# Designing an antibody against a plant protein phosphatase

An arginine projects from a helix of the target, a protein phosphatase from a flowering plant, offering a positive tip for salt bridges and a long stem for packing. The binder facing it is an antibody Fv.

Target sequence: MLFCLLCLYTQVFKVPVASGDVIVAGTDGLFDNLYNNDITAVVVHATRAGLEPQVTAQKIAALARQRAQDKNRPTPFSTAAQDAGYRYYGGKLDDITVVVSYVTAFGNS

Starting design: VH: QVQLQQSGAELVRPGTSVKVSCKASGYTEEIYSIEWIKQRPGQGLEWIGVILMDDGSSNYNEKFRVKATLTADKSSSTAYMQLSSLTSDDSAVYFCARFDFDYWGQGTLVTVSA VL: DIVMTQAAPSVPVTPGESVSISCRSSKSLVDSAGNNRLFWFLQRPGQSPQVLIYRGSNRYSGVPDRFSGSGSGTAFTLRISRVEAEDVGVYYCMQTVQDPLTFGSGTRLEIK

Backbone model:
């Protein structure tokens, strides 16, 4: 039962790259602090350099933690808060969990 | 704007090594990569490899895996390529480029001459 | 390795006319999102290559609309209408669908 509830709090973002798709799953701490374009940039550069999924996940998480502590840079959380009429700037401190999987097509395996 | 400034031309002897630099500026990304390309006169363009600037992770064209060594200095935003055991086949212009190939360095001419 | 073939090593043209440059690949350049991972570059004499077209048909910002890319899969064409003297140089195609990245041998555009 608890495992099913944790699945409901996880979001998934898919990034197409040359060798297939990259699946990025994470909790609100990830997606509140990084825009899709931020995640895409890390994924495309890391996969271009041949990094393993775990290392790519570590880099995404590190960037999200950096943005969570930044009071002066817009985040998805602060953008949504401002759109709702609140004066909020910067990142949201929260637990950050990132899981990365590489999905290859048959032609690439 | 992104700029890639490469080191000056090199005239070197066979059997030695040379190190070419590529200084990056104007990037907004925290994590970015630099591509390296070789061009010999009349031979077209060959991809050498790519380096991730934040930690030096690299991926090479197998043809160049022994010849070329890519390194990065994050604090100066400078990528380096070292070519070892130089022969006349290594005489070329070497370019660095952005991931999307929309910005290229000006090229570094390496001439290997006895 | 994906072999990129530009069958014509040079193409002569009269200023103001149009020209087409062909590029073929030994393997499909279509990625999982359906994009053709194919670039066209121009290298003018003494200069670095500059991107003209990405994803087979998309003009890079600032590139004149007289340059157009077409084709899909394994066969691609760069068309240059109303050729100007500044268009002289070597045109390269390049694939980014798999490592190692590979270039065509180039097609030199020459003014008659």
């Amino acid at each position: 039962m608890l495992f099913c509830l944790l699945c409901l709090y996880t979001q998934v973002f898919k990034v197409p790259v040359a060798s297939g798709d990259v699946i990025v799953a994470g909790t609100d701490g990830l997606f509140d602090n990084l825009y899709n374009n931020d995640i895409t940039a890390v994924v495309v550069h890391a996969t271009r350099a041949g990094l393993e999924p775990q290392v790519t996940a570590q880099k995404i998480a590190a960037l999200a933690r950096q943005r969570a502590q930044d009071k002066n840079r817009p985040t998805p959380f602060s953008t949504a808060a401002q759109d709702a009429g609140y004066r909020y700037y910067g990142g949201k401190l929260d637990d950050i969990t990132v899981v990365v999987s590489y999905v290859t097509a048959f032609g690439n395996s | 704007q992104v700029q890639l400034q490469q080191s000056g031309a090199e005239l070197v002897r066979p059997g030695t090594s040379v190190k070419v630099s590529c200084k990056a500026s104007g990037y907004t990304e925290e994590i970015y990569s630099i591509e390296w390309i070789k061009q010999r006169p009349g031979q077209g363009l060959e991809w050498i490899g790519v380096i991730l600037m934040d930690d030096g992770s690299s991926n090479y064209n197998e043809k160049f895996r022994v010849k070329a060594t890519l390194t990065a200095d994050k604090s100066s935003s400078t990528a380096y390529m070292q070519l070892s055991s130089l022969t006349s086949d290594d005489s070329a212009v070497y370019f660095c480029a952005r991931f999307d190939f929309d910005y290229w360095g000006q090229g570094t001419l390496v001439t290997v001459s006895a | 390795d994906i072999v990129m073939t530009q069958a014509a090593p040079s193409v002569p043209v009269t200023p103001g006319e149009s020209v087409s440059i062909s590029c073929r690949s030994s393997k499909s350049l279509v990625d999982s999102a359906g994009n053709n991972r194919l670039f066209w570059f121009l290298q003018r004499p003494g200069q670095s290559p500059q991107v003209l077209i990405y994803r087979g048909s998309n003009r890079y910002s600032g590139v004149p609309d007289r340059f157009s890319g077409s084709g899909s899969g394994t066969a691609f064409t760069l068309r240059i209408s109303r050729v100007e003297a500044e268009d002289v140089g070597v045109y390269y195609c390049m694939q980014t669908v798999q490592d190692p990245l590979t270039f065509g041998s180039g097609t030199r555009l020459e003014i008659k």

All structures and binding effects here come from a predictive model, not from experiments. HC and LC mark the binder's heavy and light chains, and residues without either label belong to the target. Numbering is sequential along each chain rather than following an antibody scheme.

## Step 1

HC Ser33 hydrogen-bonds to His45, HC Asp54 pairs with Lys59, and HC Phe99 lies against Val44, His45 and Arg48. What does HC Ser33→Tyr / HC Asp54→Ile / HC Phe99→Tyr do to the starting design?

Prediction: A large loss, with no reliable binding pose. Crowding near His45 and removal of a salt bridge are plausible causes. The starting design remains the current lead.

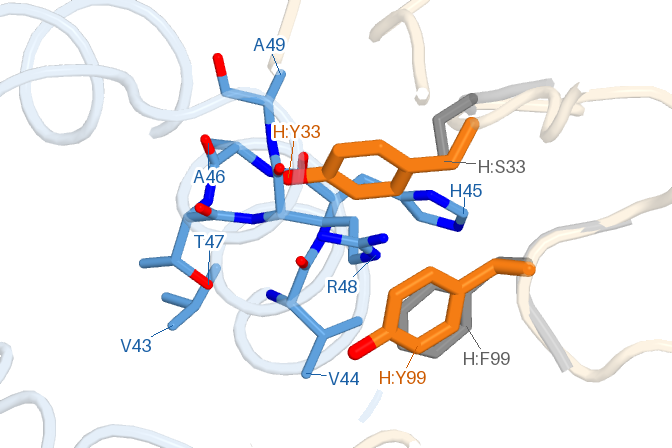
HC Phe99→Tyr / HC Ser33→Tyr overlaid on the earlier pose near Val44, His45 and Arg48, with old side chains gray, new ones orange and target residues blue. Here and below, any dashes link polar atoms that lie close in one sampled model; some don't hold up in repeat predictions, and the text doesn't count them.

## Step 2

HC Asp55 forms a salt bridge with Lys59, LC Arg37 touches Ala18, and LC Asp99 pairs with Arg48. How does HC Asp55→Trp / LC Arg37→Ile / LC Asp99→Glu fare?

Prediction: The set is predicted to be neutral and is not kept. HC Trp55 rests on Leu51 and Lys59, LC Glu99 preserves the Arg48 bridge, and LC Ile37 finds no steady partner. New packing may offset the lost contacts.

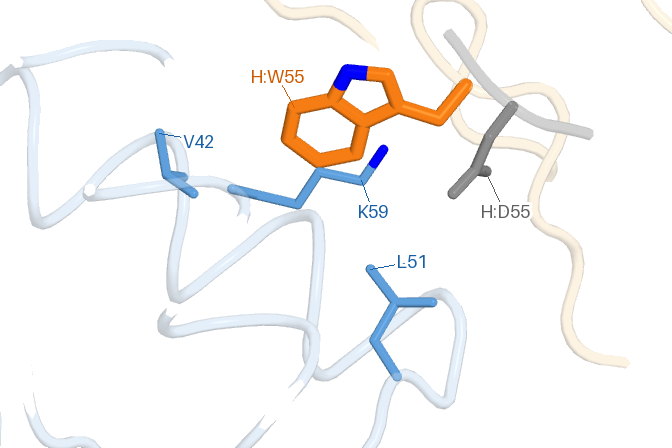
HC Asp55→Trp with Val42, Leu51 and Lys59.

## Step 3

HC Glu30 touches Leu63 and hydrogen-bonds to Gln66, while LC Asp99 bridges to Arg48. What follows from HC Glu30→Asp / LC Asp99→Thr?

Prediction: The variant is predicted to bind much more tightly and becomes the current lead. HC Asp30 keeps both contacts and adds a salt bridge to Arg67, whereas LC Thr99 only grazes Arg48. The shorter acid may suit Arg67 better, and Arg48 still has HC Glu35 as a partner, but neither substitution can be credited alone.

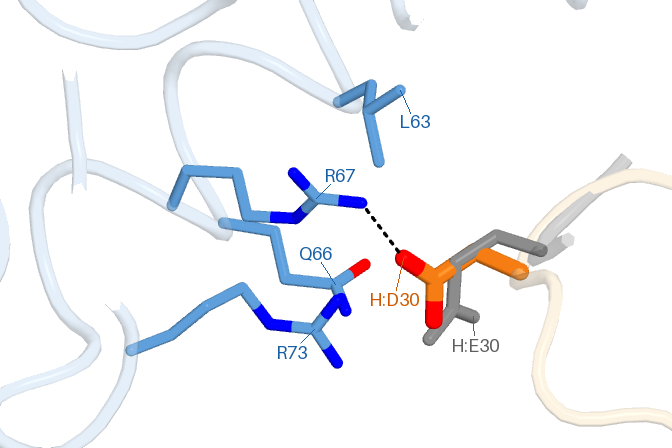
HC Glu30→Asp with Leu63, Gln66, Arg67 and Arg73.

## Step 4

HC Asp30 engages Leu63, Gln66 and Arg67, HC Leu52 covers His45, Ala49 and Leu51, and LC Leu101 flanks Arg48. What happens with HC Asp30→Ile / HC Leu52→Trp / LC Leu101→Glu?

Prediction: This is predicted to be strongly deleterious, and no dependable pose emerges. Isoleucine cannot make the acid's polar contacts, and tryptophan may be too large for the leucine's place.

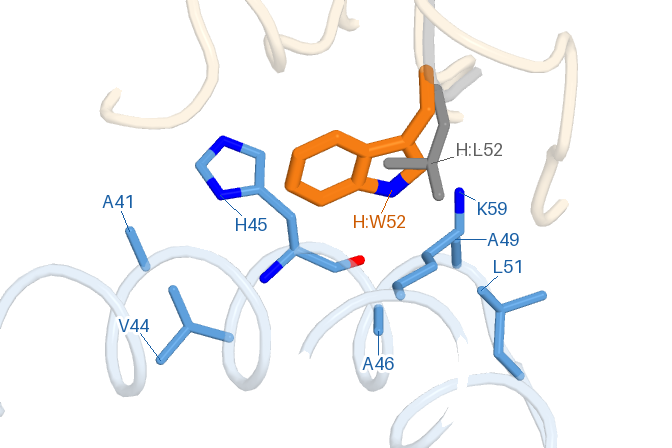
HC Leu52→Trp overlaid on the earlier pose near His45, Ala49 and Leu51.

## Step 5

HC Tyr32 only brushes His45, while HC Leu52 sits against His45, Ala49 and Leu51. How does HC Tyr32→His / HC Leu52→Arg compare with the current lead?

Prediction: Binding is predicted to weaken greatly, leaving the pose uncertain. One possible reason is that arginine brings a charge onto a mostly nonpolar patch near the positive Lys59.

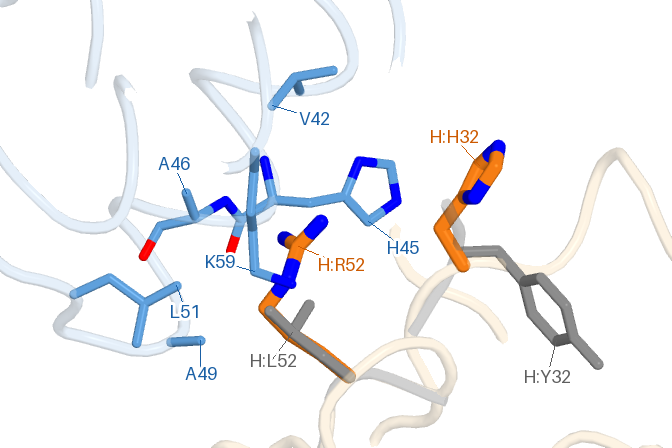
HC Leu52→Arg / HC Tyr32→His overlaid on the earlier pose near His45, Leu51 and Lys59.

## Step 6

HC Tyr32 has little contact with His45, and HC Asp54 pairs with Lys59. What is the effect of HC Tyr32→Trp / HC Asp54→Glu?

Prediction: A large predicted loss. HC Trp32 reaches Ala41, Val42 and His45, but the pose shifts, HC Glu54 has no stable contact, and HC Asp30 loses Leu63 and Gln66. The added packing seems not to repay these losses, and keeping a charge does not guarantee keeping its salt bridge.

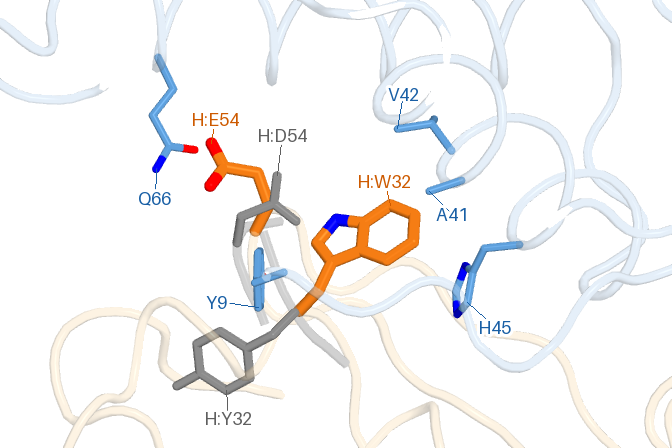
HC Tyr32→Trp / HC Asp54→Glu near Ala41, Val42 and His45, with the old binder overlaid on the new pose.

## Step 7

In the current lead, HC Ser33 skims His45 and LC Ser32 hydrogen-bonds to Asp21. What comes of HC Ser33→Phe / LC Ser32→Arg?

Prediction: The variant is predicted to bind far more weakly and cannot be placed with confidence. Although arginine could in principle pair with Asp21, either serine's position may lack room for so large a replacement.

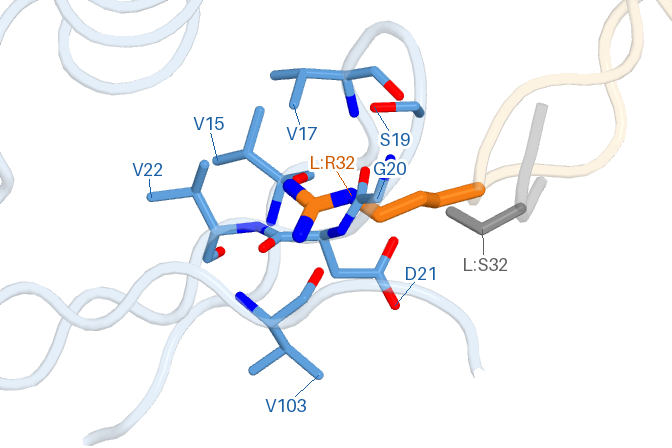
LC Ser32→Arg overlaid on the earlier pose near Ser19, Gly20 and Asp21.

## Step 8

HC Asp55 pairs with Lys59, HC Ser57 grazes Ala49 and Leu51, and HC Asn59 touches Ala49 while hydrogen-bonding to the Arg48 backbone. Where does HC Asp55→Tyr / HC Ser57→Val / HC Asn59→Tyr take the design?

Prediction: A large loss, without a trustworthy pose. Step 2 tolerates an aromatic at HC position 55, so suspicion falls more on the other substitutions, particularly removal of the asparagine that bonds to the target backbone.

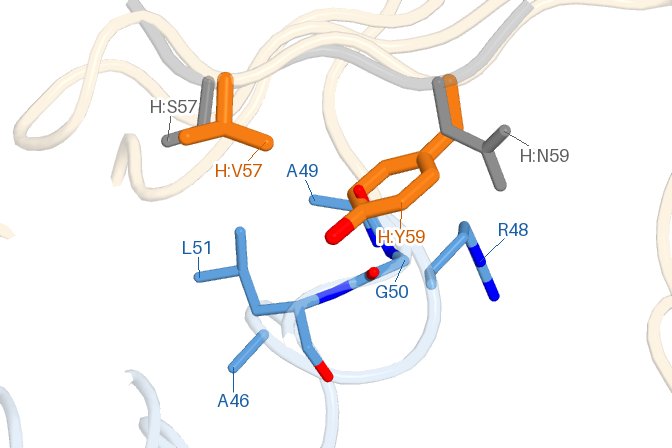
HC Asn59→Tyr / HC Ser57→Val overlaid on the earlier pose near Arg48, Ala49 and Leu51.

## Step 9

HC Phe99 lies against Val44, His45 and Arg48, and LC Ser32 hydrogen-bonds to Asp21. What does HC Phe99→Trp / LC Ser32→Glu do?

Prediction: The pair is predicted to weaken binding sharply. HC Trp99 keeps the packing and adds a hydrogen bond to the Val44 backbone, but LC Glu32 puts a negative charge beside Asp21. Repulsion in place of a hydrogen bond is the likelier cause, though the tryptophan may also contribute.

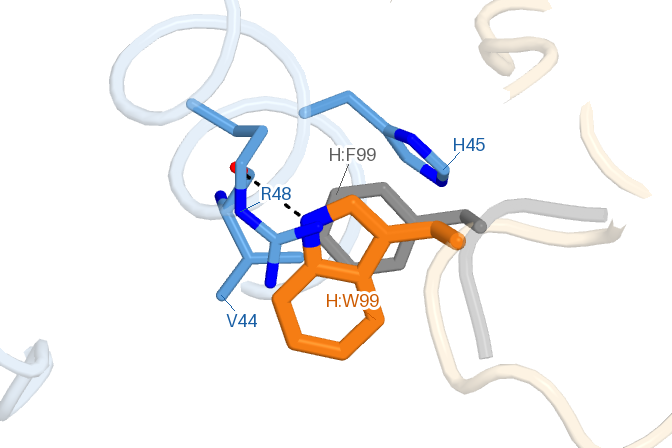
HC Phe99→Trp with Val44, His45 and Arg48.

## Step 10

HC Asn59 bonds to the backbone of Arg48, and LC Leu101 rests against that same residue. How does HC Asn59→Arg / LC Leu101→Arg fare?

Prediction: It is predicted to be strongly deleterious. HC Arg59 touches Ala49 and Gly50 but lacks the backbone bond, while LC Arg101 sets a positive charge next to Arg48. Both changes plausibly carry a cost.

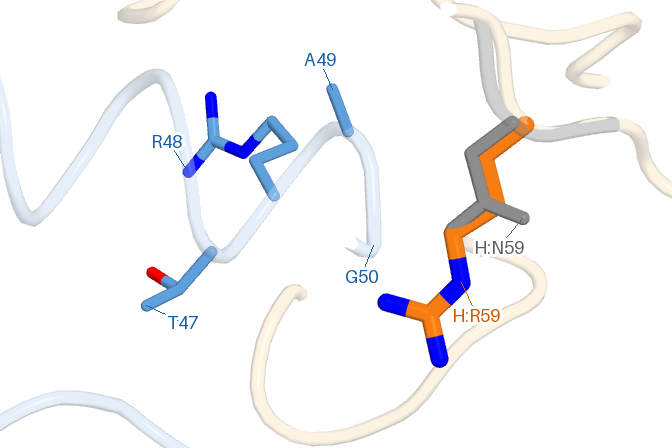
HC Asn59→Arg with Thr47, Arg48, Ala49 and Gly50.

## Step 11

LC Ser32 hydrogen-bonds to Asp21, and LC Thr99 scarcely reaches Arg48. What results from LC Ser32→Pro / LC Thr99→Arg?

Prediction: The variant is predicted to bind more weakly. LC Pro32 meets Ser19, Gly20 and Ala105, and LC Arg99 bonds to the backbones of Thr47 and Arg48. However, the Asp21 bond disappears, as do the hydrogen bonds from HC Asn59 and HC Phe99 to Arg48, which may outweigh the additions.

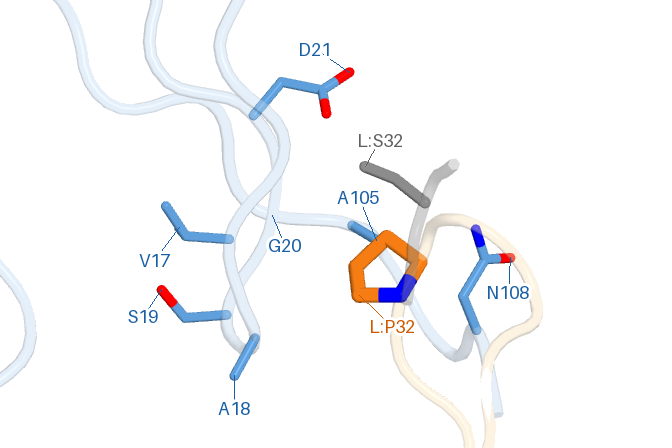
LC Ser32→Pro with Ser19, Gly20, Asp21 and Ala105.

## Step 12

HC Ile31 touches Val42, HC Asp54 pairs with Lys59, and LC Arg37 contacts Val17 and bonds to the Pro16 backbone. What about HC Ile31→Gln / HC Asp54→Trp / LC Arg37→Trp?

Prediction: A large predicted loss, with no convincing pose. Giving up a nonpolar contact and a salt bridge while accommodating two bulky rings probably asks too much of this interface.

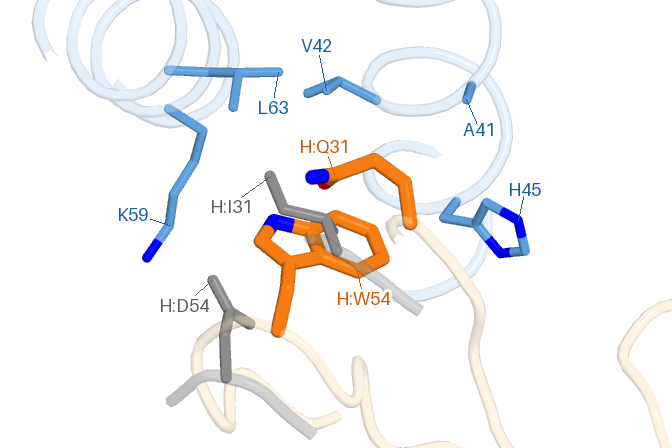
HC Ile31→Gln / HC Asp54→Trp with Val42, His45 and Lys59.

## Step 13

HC Ile31 meets Val42, HC Ser57 brushes Ala49 and Leu51, and HC Phe99 covers Val44, His45 and Arg48. How does binding respond to HC Ile31→Asn / HC Ser57→Val / HC Phe99→Glu?

Prediction: It is predicted to weaken greatly, and the pose is unresolved. Glutamate might attract Arg48, but making two hydrophobic side chains polar probably sacrifices packing along the helix.

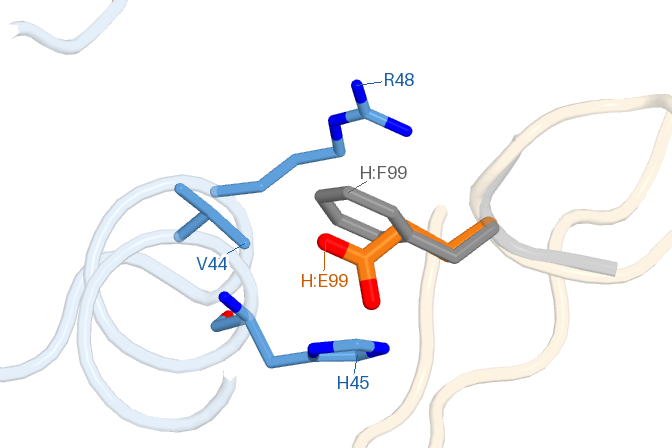
HC Phe99→Glu overlaid on the earlier pose near Val44, His45 and Arg48.

## Step 14

HC Ser58 grazes Ala49, LC Arg37 engages Pro16 and Val17, and LC Val97 only just reaches Ala18 and Ser19. What happens with HC Ser58→Ile / LC Arg37→His / LC Val97→Phe?

Prediction: The set is predicted to be beneficial, and all three substitutions enter the current lead. LC Phe97 lies against Ala18 and Ser19 and forms a backbone-to-backbone hydrogen bond with Ser19. LC His37 touches Ala18, while HC Ile58 remains marginal. A closer fit to this target loop is the likely reason, although individual contributions are not separated.

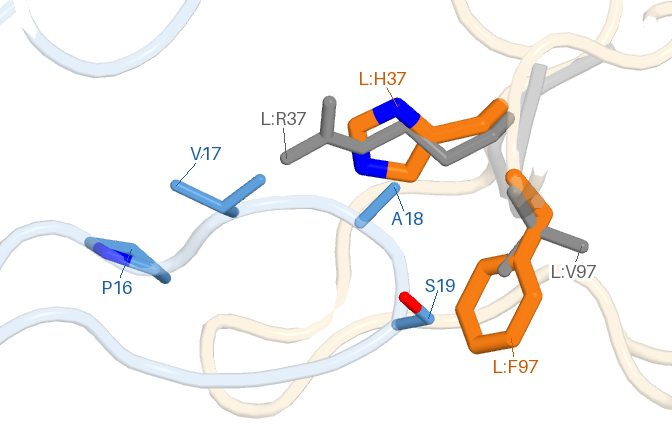
LC Val97→Phe / LC Arg37→His with Pro16, Val17, Ala18 and Ser19.

## Step 15

HC Asp30 contacts Leu63, Gln66 and Arg67, while HC Asn59 touches Ala49 and bonds to the Arg48 backbone. What is the effect of HC Asp30→Glu / HC Asn59→Leu?

Prediction: A large loss with no reliable pose, so the current lead stands. Leucine cannot make the asparagine's side-chain hydrogen bond, and glutamate may forfeit the Arg67 bridge. Because the starting design docks with HC Glu30, the leucine is the stronger suspect for the lost pose.

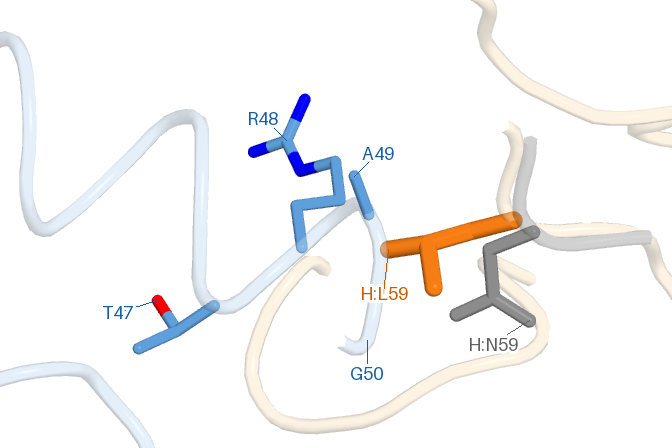
HC Asn59→Leu overlaid on the earlier pose near Arg48, Ala49 and Gly50.

## What this target wants

The best design comes from step 14 and carries HC Glu30→Asp / HC Ser58→Ile / LC Arg37→His / LC Val97→Phe / LC Asp99→Thr. It is predicted to bind much more tightly than the start, through a confidently modelled interface.

Final design: VH: QVQLQQSGAELVRPGTSVKVSCKASGYTEDIYSIEWIKQRPGQGLEWIGVILMDDGSINYNEKFRVKATLTADKSSSTAYMQLSSLTSDDSAVYFCARFDFDYWGQGTLVTVSA VL: DIVMTQAAPSVPVTPGESVSISCRSSKSLVDSAGNNHLFWFLQRPGQSPQVLIYRGSNRYSGVPDRFSGSGSGTAFTLRISRVEAEDVGVYYCMQTFQTPLTFGSGTRLEIK

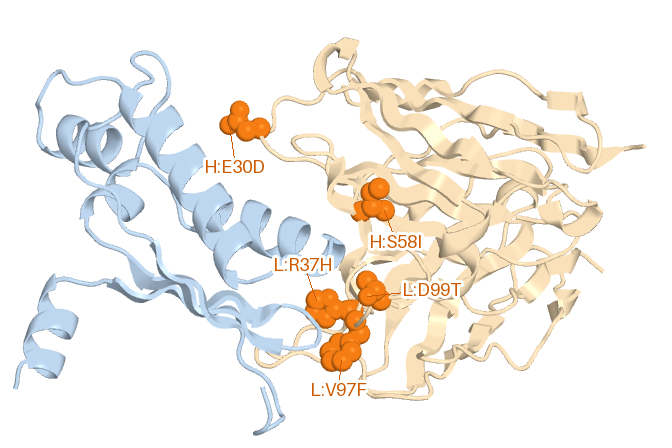
The final complex, with the target pale blue, the binder pale orange and side chains that differ from the start as orange spheres.

The predictions favor surrounding Arg48 with an acid, HC Glu35, and the nonpolar HC Val50, HC Phe99 and LC Leu101, while the amide of HC Asn59 holds its backbone. A second acid at LC position 99 appears dispensable. Along the same helix, they favor medium-sized hydrophobic residues at HC positions 31 and 52 and a small serine at HC position 33, facing His45.

Farther out, they favor short acids: HC Asp30 for Gln66 and Arg67, and HC Asp54 for Lys59, with HC Asp55 seemingly more replaceable. On the light chain, the preferred arrangement sets the rings of LC Phe97 and LC His37 against the Ala18 loop and offers the hydroxyl of LC Ser32 to Asp21.

Since every step combines substitutions, these preferences are inferences. Taken together, the predictions argue against bulky residues at HC positions 33 and 52, replacing HC Asp54 or HC Asn59, and placing like charges close to Arg48 or Asp21.